Scientist: The target is a response regulator receiver domain-containing protein from the Rhizobium/Agrobacterium group.

Target sequence: MQTRTTVFAVDDDLSVRETLELVIRSAGWRPILFESAQSFLAAAVLTSPCCLLLDVNMPGVNGLDLQGMITTSRSRMPIIFVSGFGDIPMTVRGLKGGALDFLTKPIDTMALLDAVSSAVASSSFSSPRSNCVSHNWMRLAETP

Starting nanobody, numbered sequentially along the chain: EVQLVESGGGLVQAGGSLRLSCVASGIDDDDYLLAWYRQPPGNERDWVATISDSIAIYADSVKGRFTVSRDNAKNTLYLQMNSLEPEDTATYYCWDWFDPIWGQGTLVTVSS

Colleague: Every structure and outcome here comes from a computed prediction of the interface, and none is measured.

Scientist: What does Ser52Asn do in the binder's CDR2, where the serine rests against the target's Met69?

Colleague: It ranks about level with the starting design, which remains the template. Asparagine keeps the Met69 contact, and binder Arg45 picks up target Leu140, to no evident benefit.

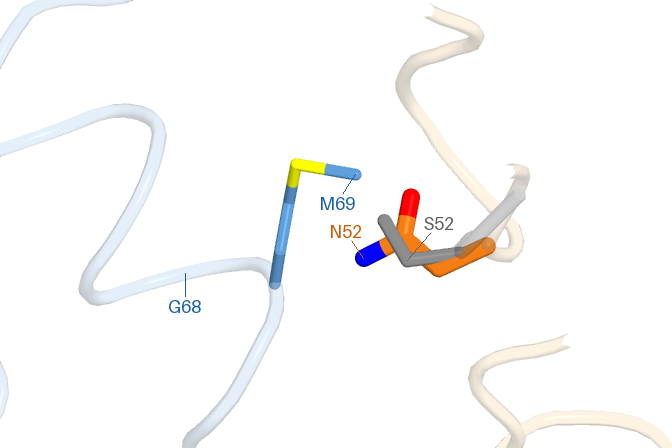
Ser52Asn near Gly68 and Met69, with the old side chain gray, the new one orange and target residues blue. Only one of the repeated predictions is pictured each time, with dashes for its possible hydrogen bonds; only those that persist from model to model count as bonds in the text.

Scientist: And Thr50Asp? That CDR2 threonine only grazes target Met69.

Colleague: The variant ranks worse and has no reliable pose. A carboxylate is costly to shield from water, so it probably suits this greasy neighborhood poorly.

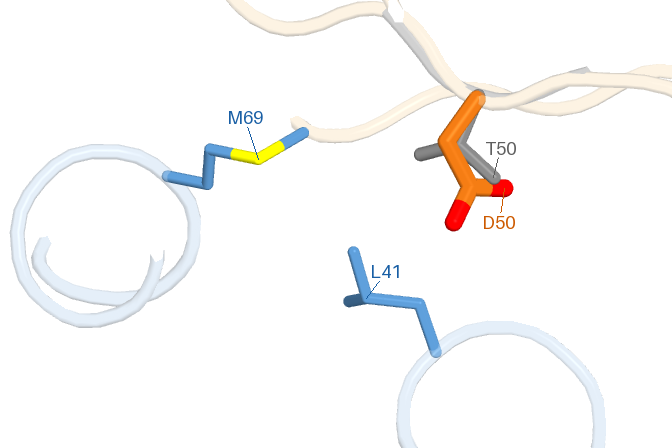
Thr50Asp, laid onto the template's pose, with target Leu41 and Met69.

Scientist: Ile57 in CDR2 sits against the target's Gln38, Leu41, Val61 and Met69. How does Ile57Tyr fare?

Colleague: Worse than the template, and the prediction cannot settle on a placement. The site seems too confined for a large ring tipped with a hydroxyl.

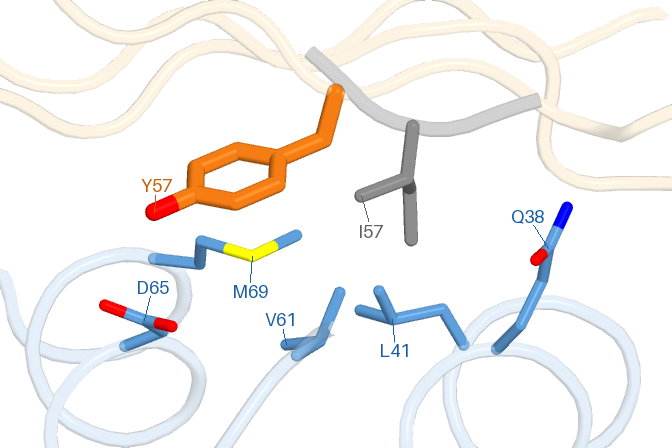
Ile57Tyr with target Gln38, Leu41, Val61, Asp65 and Met69.

Scientist: What about Ile55Met, in the same loop? The isoleucine lies on target Asp65 and Met69.

Colleague: This one ranks better and becomes the template. Methionine touches the same residues, so the gain may come from a flexible, unbranched chain fitting the helix surface more comfortably.

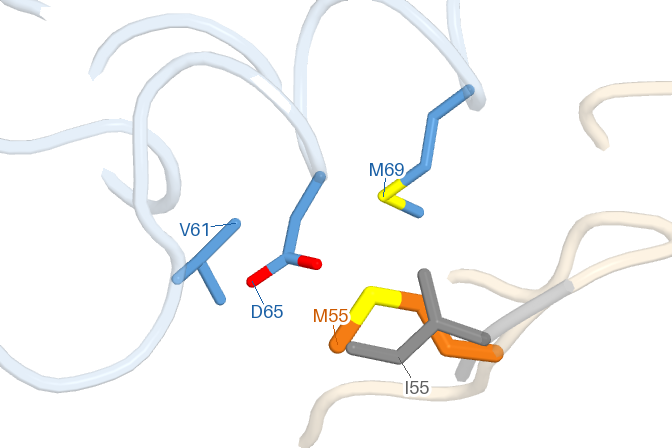
Ile55Met with target Val61, Asp65 and Met69.

Scientist: In CDR3, Phe98 contacts the target's Leu46, Ile70, Thr72 and Ser75. What comes of Phe98Trp?

Colleague: The ranking hardly moves, so phenylalanine stays. Tryptophan keeps those partners and also reaches target Arg74. There appears to be room for a bigger ring, but no reward.

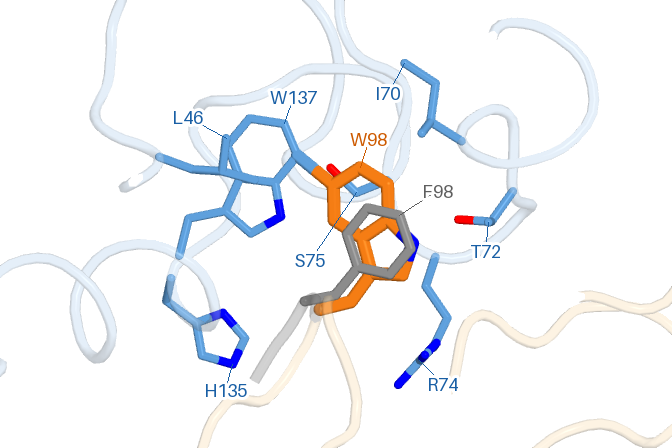
Phe98Trp with target Leu46, Ile70, Thr72, Arg74 and Ser75.

Scientist: Its neighbor Trp97 nestles among target Phe40, Leu41, Leu46 and Ile70, and hydrogen bonds to Leu41's backbone. What happens with Trp97Val?

Colleague: It ranks far worse, with no trustworthy pose. Valine is hydrophobic too, but it likely leaves much of that patch uncovered, and its side chain cannot donate a hydrogen bond.

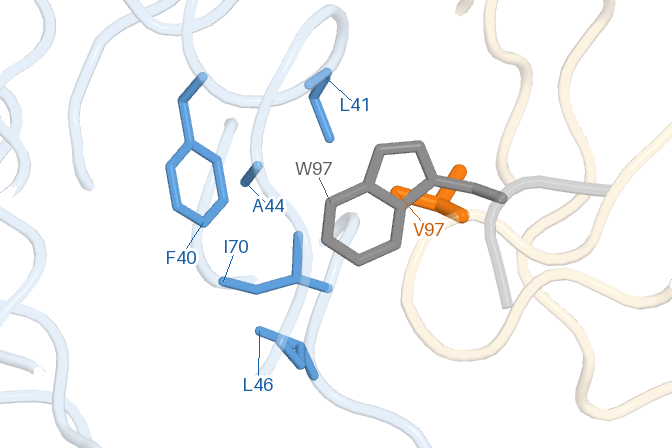
Trp97Val with target Phe40, Leu41, Ala44, Leu46 and Ile70.

Scientist: How about Ile27Leu in CDR1, where the isoleucine has no consistent contact with the target?

Colleague: The two rank alike, and the template stands. Leucine just brushes target Arg74, presumably too lightly to matter.

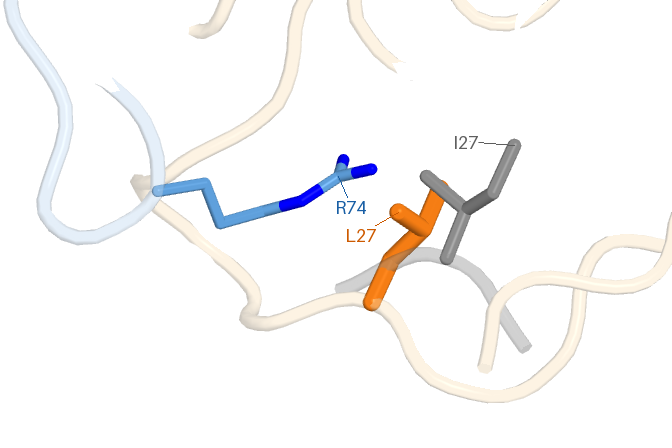
Ile27Leu with target Arg74.

Scientist: What does Phe98Gln do to the CDR3 position lying on target Leu46, Ile70, Thr72 and Ser75?

Colleague: The variant ranks far worse, and its placement becomes uncertain. Since tryptophan is tolerated, the likely need is a broad, hydrophobic face against Leu46 and Ile70, which a polar amide cannot supply.

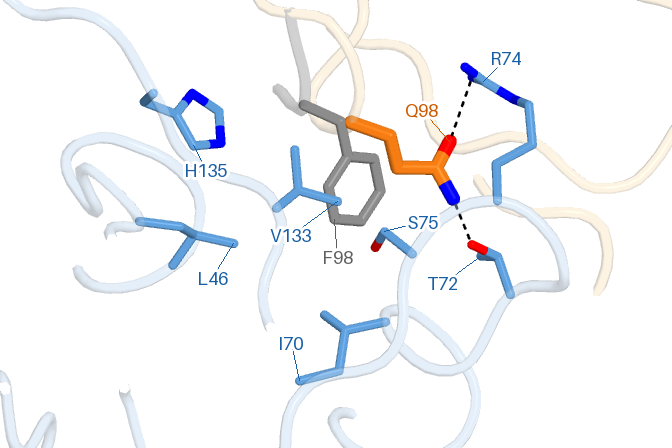
Phe98Gln with target Leu46, Ile70, Thr72, Ser75 and nearby residues.

Scientist: Pro100, also in CDR3, makes no lasting target contact. And with Pro100Ile?

Colleague: There is no real change in rank, so proline stays. The pose shifts, isoleucine skims target Leu46, and binder Asp31 gains a backbone hydrogen bond with target Arg74. Added contacts need not make a better interface.

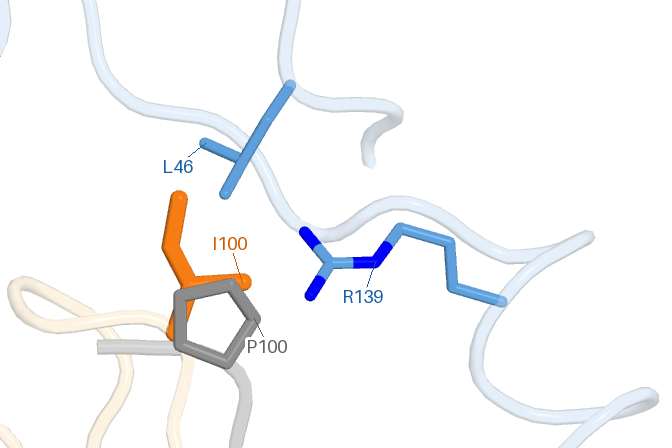
Pro100Ile with target Leu46 and Arg139, the old binder laid onto the new pose.

Scientist: What of Asp29Leu in CDR1? The aspartate has no stable partner on the target.

Colleague: It ranks better and is carried forward alongside Met55. Leucine has no stable partner either, but the pose moves. Binder Asp31 and Tyr32 now lean on target Arg74, and framework Trp47 reaches target Leu41. Meanwhile Asp31 loses target Thr72 and its hydrogen bond to the Ser73 backbone, and binder Tyr37 loses its bond to the backbone of target Ala42. The benefit looks indirect, perhaps through the shape or charge of this acidic loop; the contacts don't settle it.

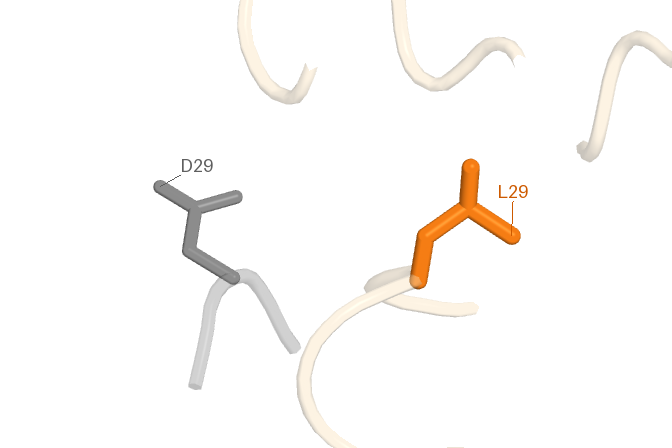
Asp29Leu, the old binder laid onto the new pose, with no target residue close enough to draw.

Scientist: How does Ile57Val do, in the CDR2 site formed by target Gln38, Leu41, Val61 and Met69?

Colleague: Better, and it joins the template. Valine keeps all those partners while being a carbon smaller. Together with the tyrosine result, that suggests a snug site preferring a compact hydrophobic side chain.

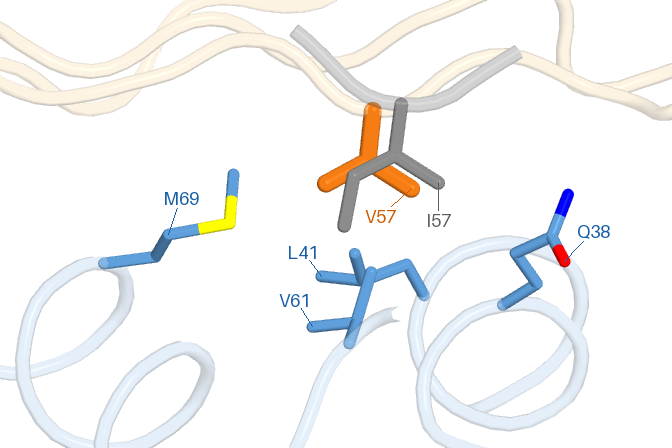
Ile57Val with target Gln38, Leu41, Val61 and Met69.

Scientist: In this template, Phe98 touches target Leu46, Ile70 and Ser75, and its backbone hydrogen bonds to target His135. What does Phe98Trp do here?

Colleague: Again it ranks about the same and is not kept. Tryptophan retains the packing, adds target Arg76 and Met77, and hydrogen bonds to the Ile70 backbone instead of His135. Those exchanges may simply balance.

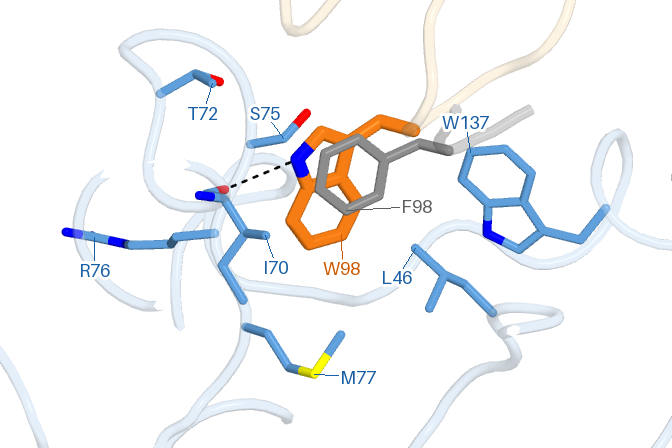
Phe98Trp with target Leu46, Ile70, Ser75, Arg76 and Met77.

Scientist: Asp31 in CDR1 hydrogen bonds to target Ser73 and rests on Arg74. What follows from Asp31Ala?

Colleague: The rank holds steady, leaving the template as it is. Alanine still meets Arg74, and binder Phe98 gains target Val133. The Ser73 bond is gone, so it seems dispensable.

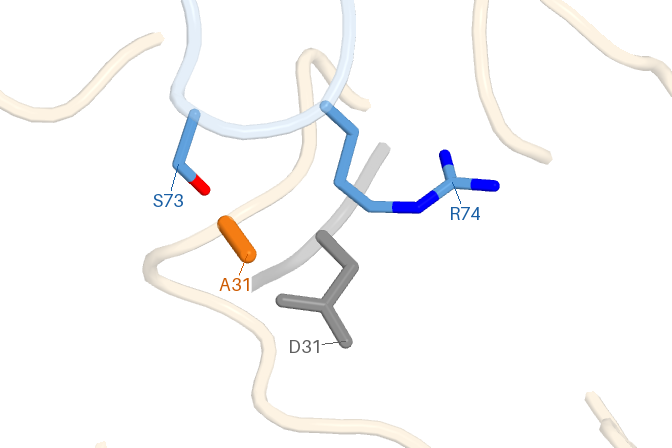
Asp31Ala with target Ser73 and Arg74.

Scientist: And Asp31Arg, reversing the charge of that same partner of Ser73 and Arg74?

Colleague: That also ties with the template, so aspartate remains. Arginine only glances off target Thr72, Ser73 and Arg74. With negative, neutral and positive residues ranking alike, charge here probably matters little.

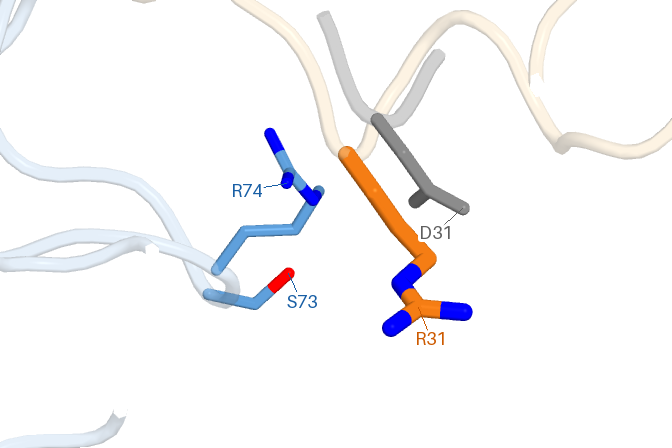
Asp31Arg with target Ser73 and Arg74.

Scientist: What about Phe98Tyr, given the phenylalanine's contacts with target Leu46, Ile70, Ser75 and His135?

Colleague: It ranks neither better nor worse, and is set aside. The pose shifts, and tyrosine keeps Leu46, Ile70 and Ser75 while trading the His135 hydrogen bond for one to the Ile70 backbone. The aromatic ring appears to be what counts.

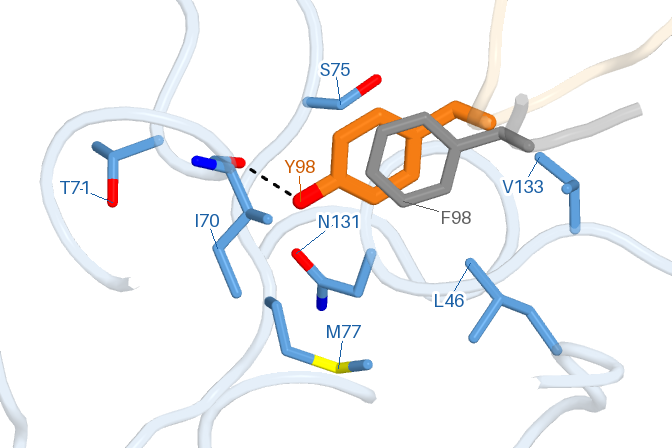
Phe98Tyr with target Leu46, Ile70, Ser75 and nearby residues.

Scientist: How does Ser52Ala turn out, at the CDR2 serine touching target Met69?

Colleague: The ranking is essentially unchanged, and serine stays. Alanine touches Met69 as serine and asparagine do, which suggests the hydroxyl contributes little.

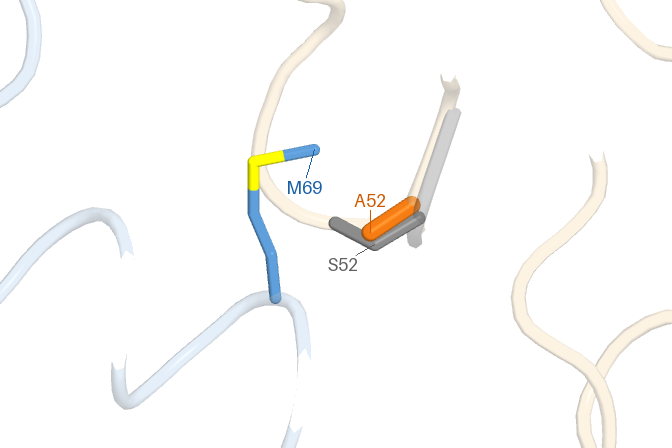
Ser52Ala with target Met69.

Scientist: Tyr32 in CDR1 both lies against target Arg74 and hydrogen bonds to it. What does Tyr32Phe do?

Colleague: It comes out about even, so tyrosine is retained. The pose shifts, and phenylalanine leaves Arg74, only just reaching target Thr72. Binder Asp31 regains Thr72 and Ser73 contacts, including the bond to Ser73's backbone, while binder Trp47 loses target Leu41. The loop seems to have comparable alternative ways of sitting.

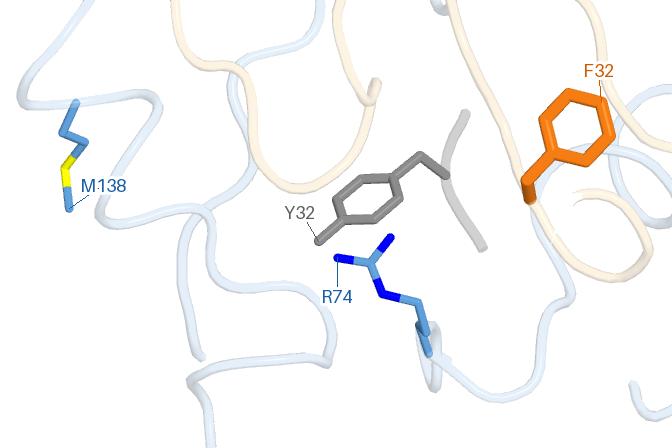
Tyr32Phe with target Arg74 and Met138.

Scientist: Which design is best overall?

Colleague: The one carrying Asp29Leu + Ile55Met + Ile57Val. It ranks far better than the start, though its predicted interface is only moderately confident.

Its sequence: EVQLVESGGGLVQAGGSLRLSCVASGIDLDDYLLAWYRQPPGNERDWVATISDSMAVYADSVKGRFTVSRDNAKNTLYLQMNSLEPEDTATYYCWDWFDPIWGQGTLVTVSS

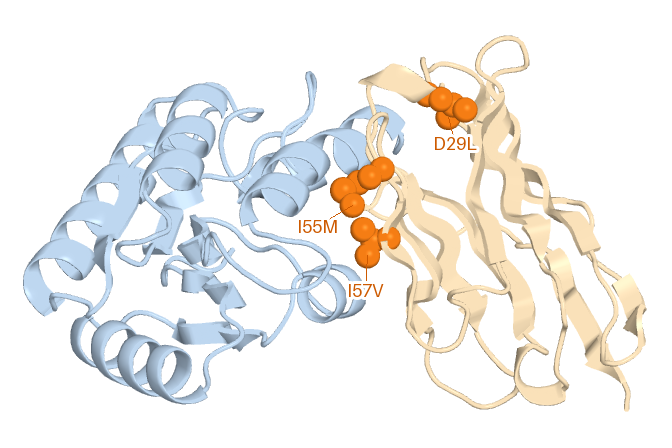
The whole final complex, target pale blue and binder pale orange, with side chains that differ from the start as orange spheres.

Scientist: So what does this target want from a binder?

Colleague: The predictions favor hydrophobic coverage of neighboring patches. In CDR3, Trp97 covers target Phe40, Leu41 and Leu46 and hydrogen bonds to the Leu41 backbone. Binder position 98 needs an aromatic ring against target Leu46 and Ile70, with phenylalanine, tyrosine and tryptophan serving similarly.

Around target Val61 and Met69, they favor compact valine at binder position 57 and flexible methionine at 55. The binder's Leu33 and Trp47 add packing, although neither is varied here. Leucine is preferred to aspartate at binder position 29, apparently indirectly, while positions 27, 31, 32, 52 and 100 tolerate the replacements tried.

The changes to avoid are aspartate at binder position 50, a bulky ring at 57, a small side chain at 97 and a polar amide at 98. Extra contacts at the rim bring little by themselves; the modelled fit against the hydrophobic patches seems to matter more.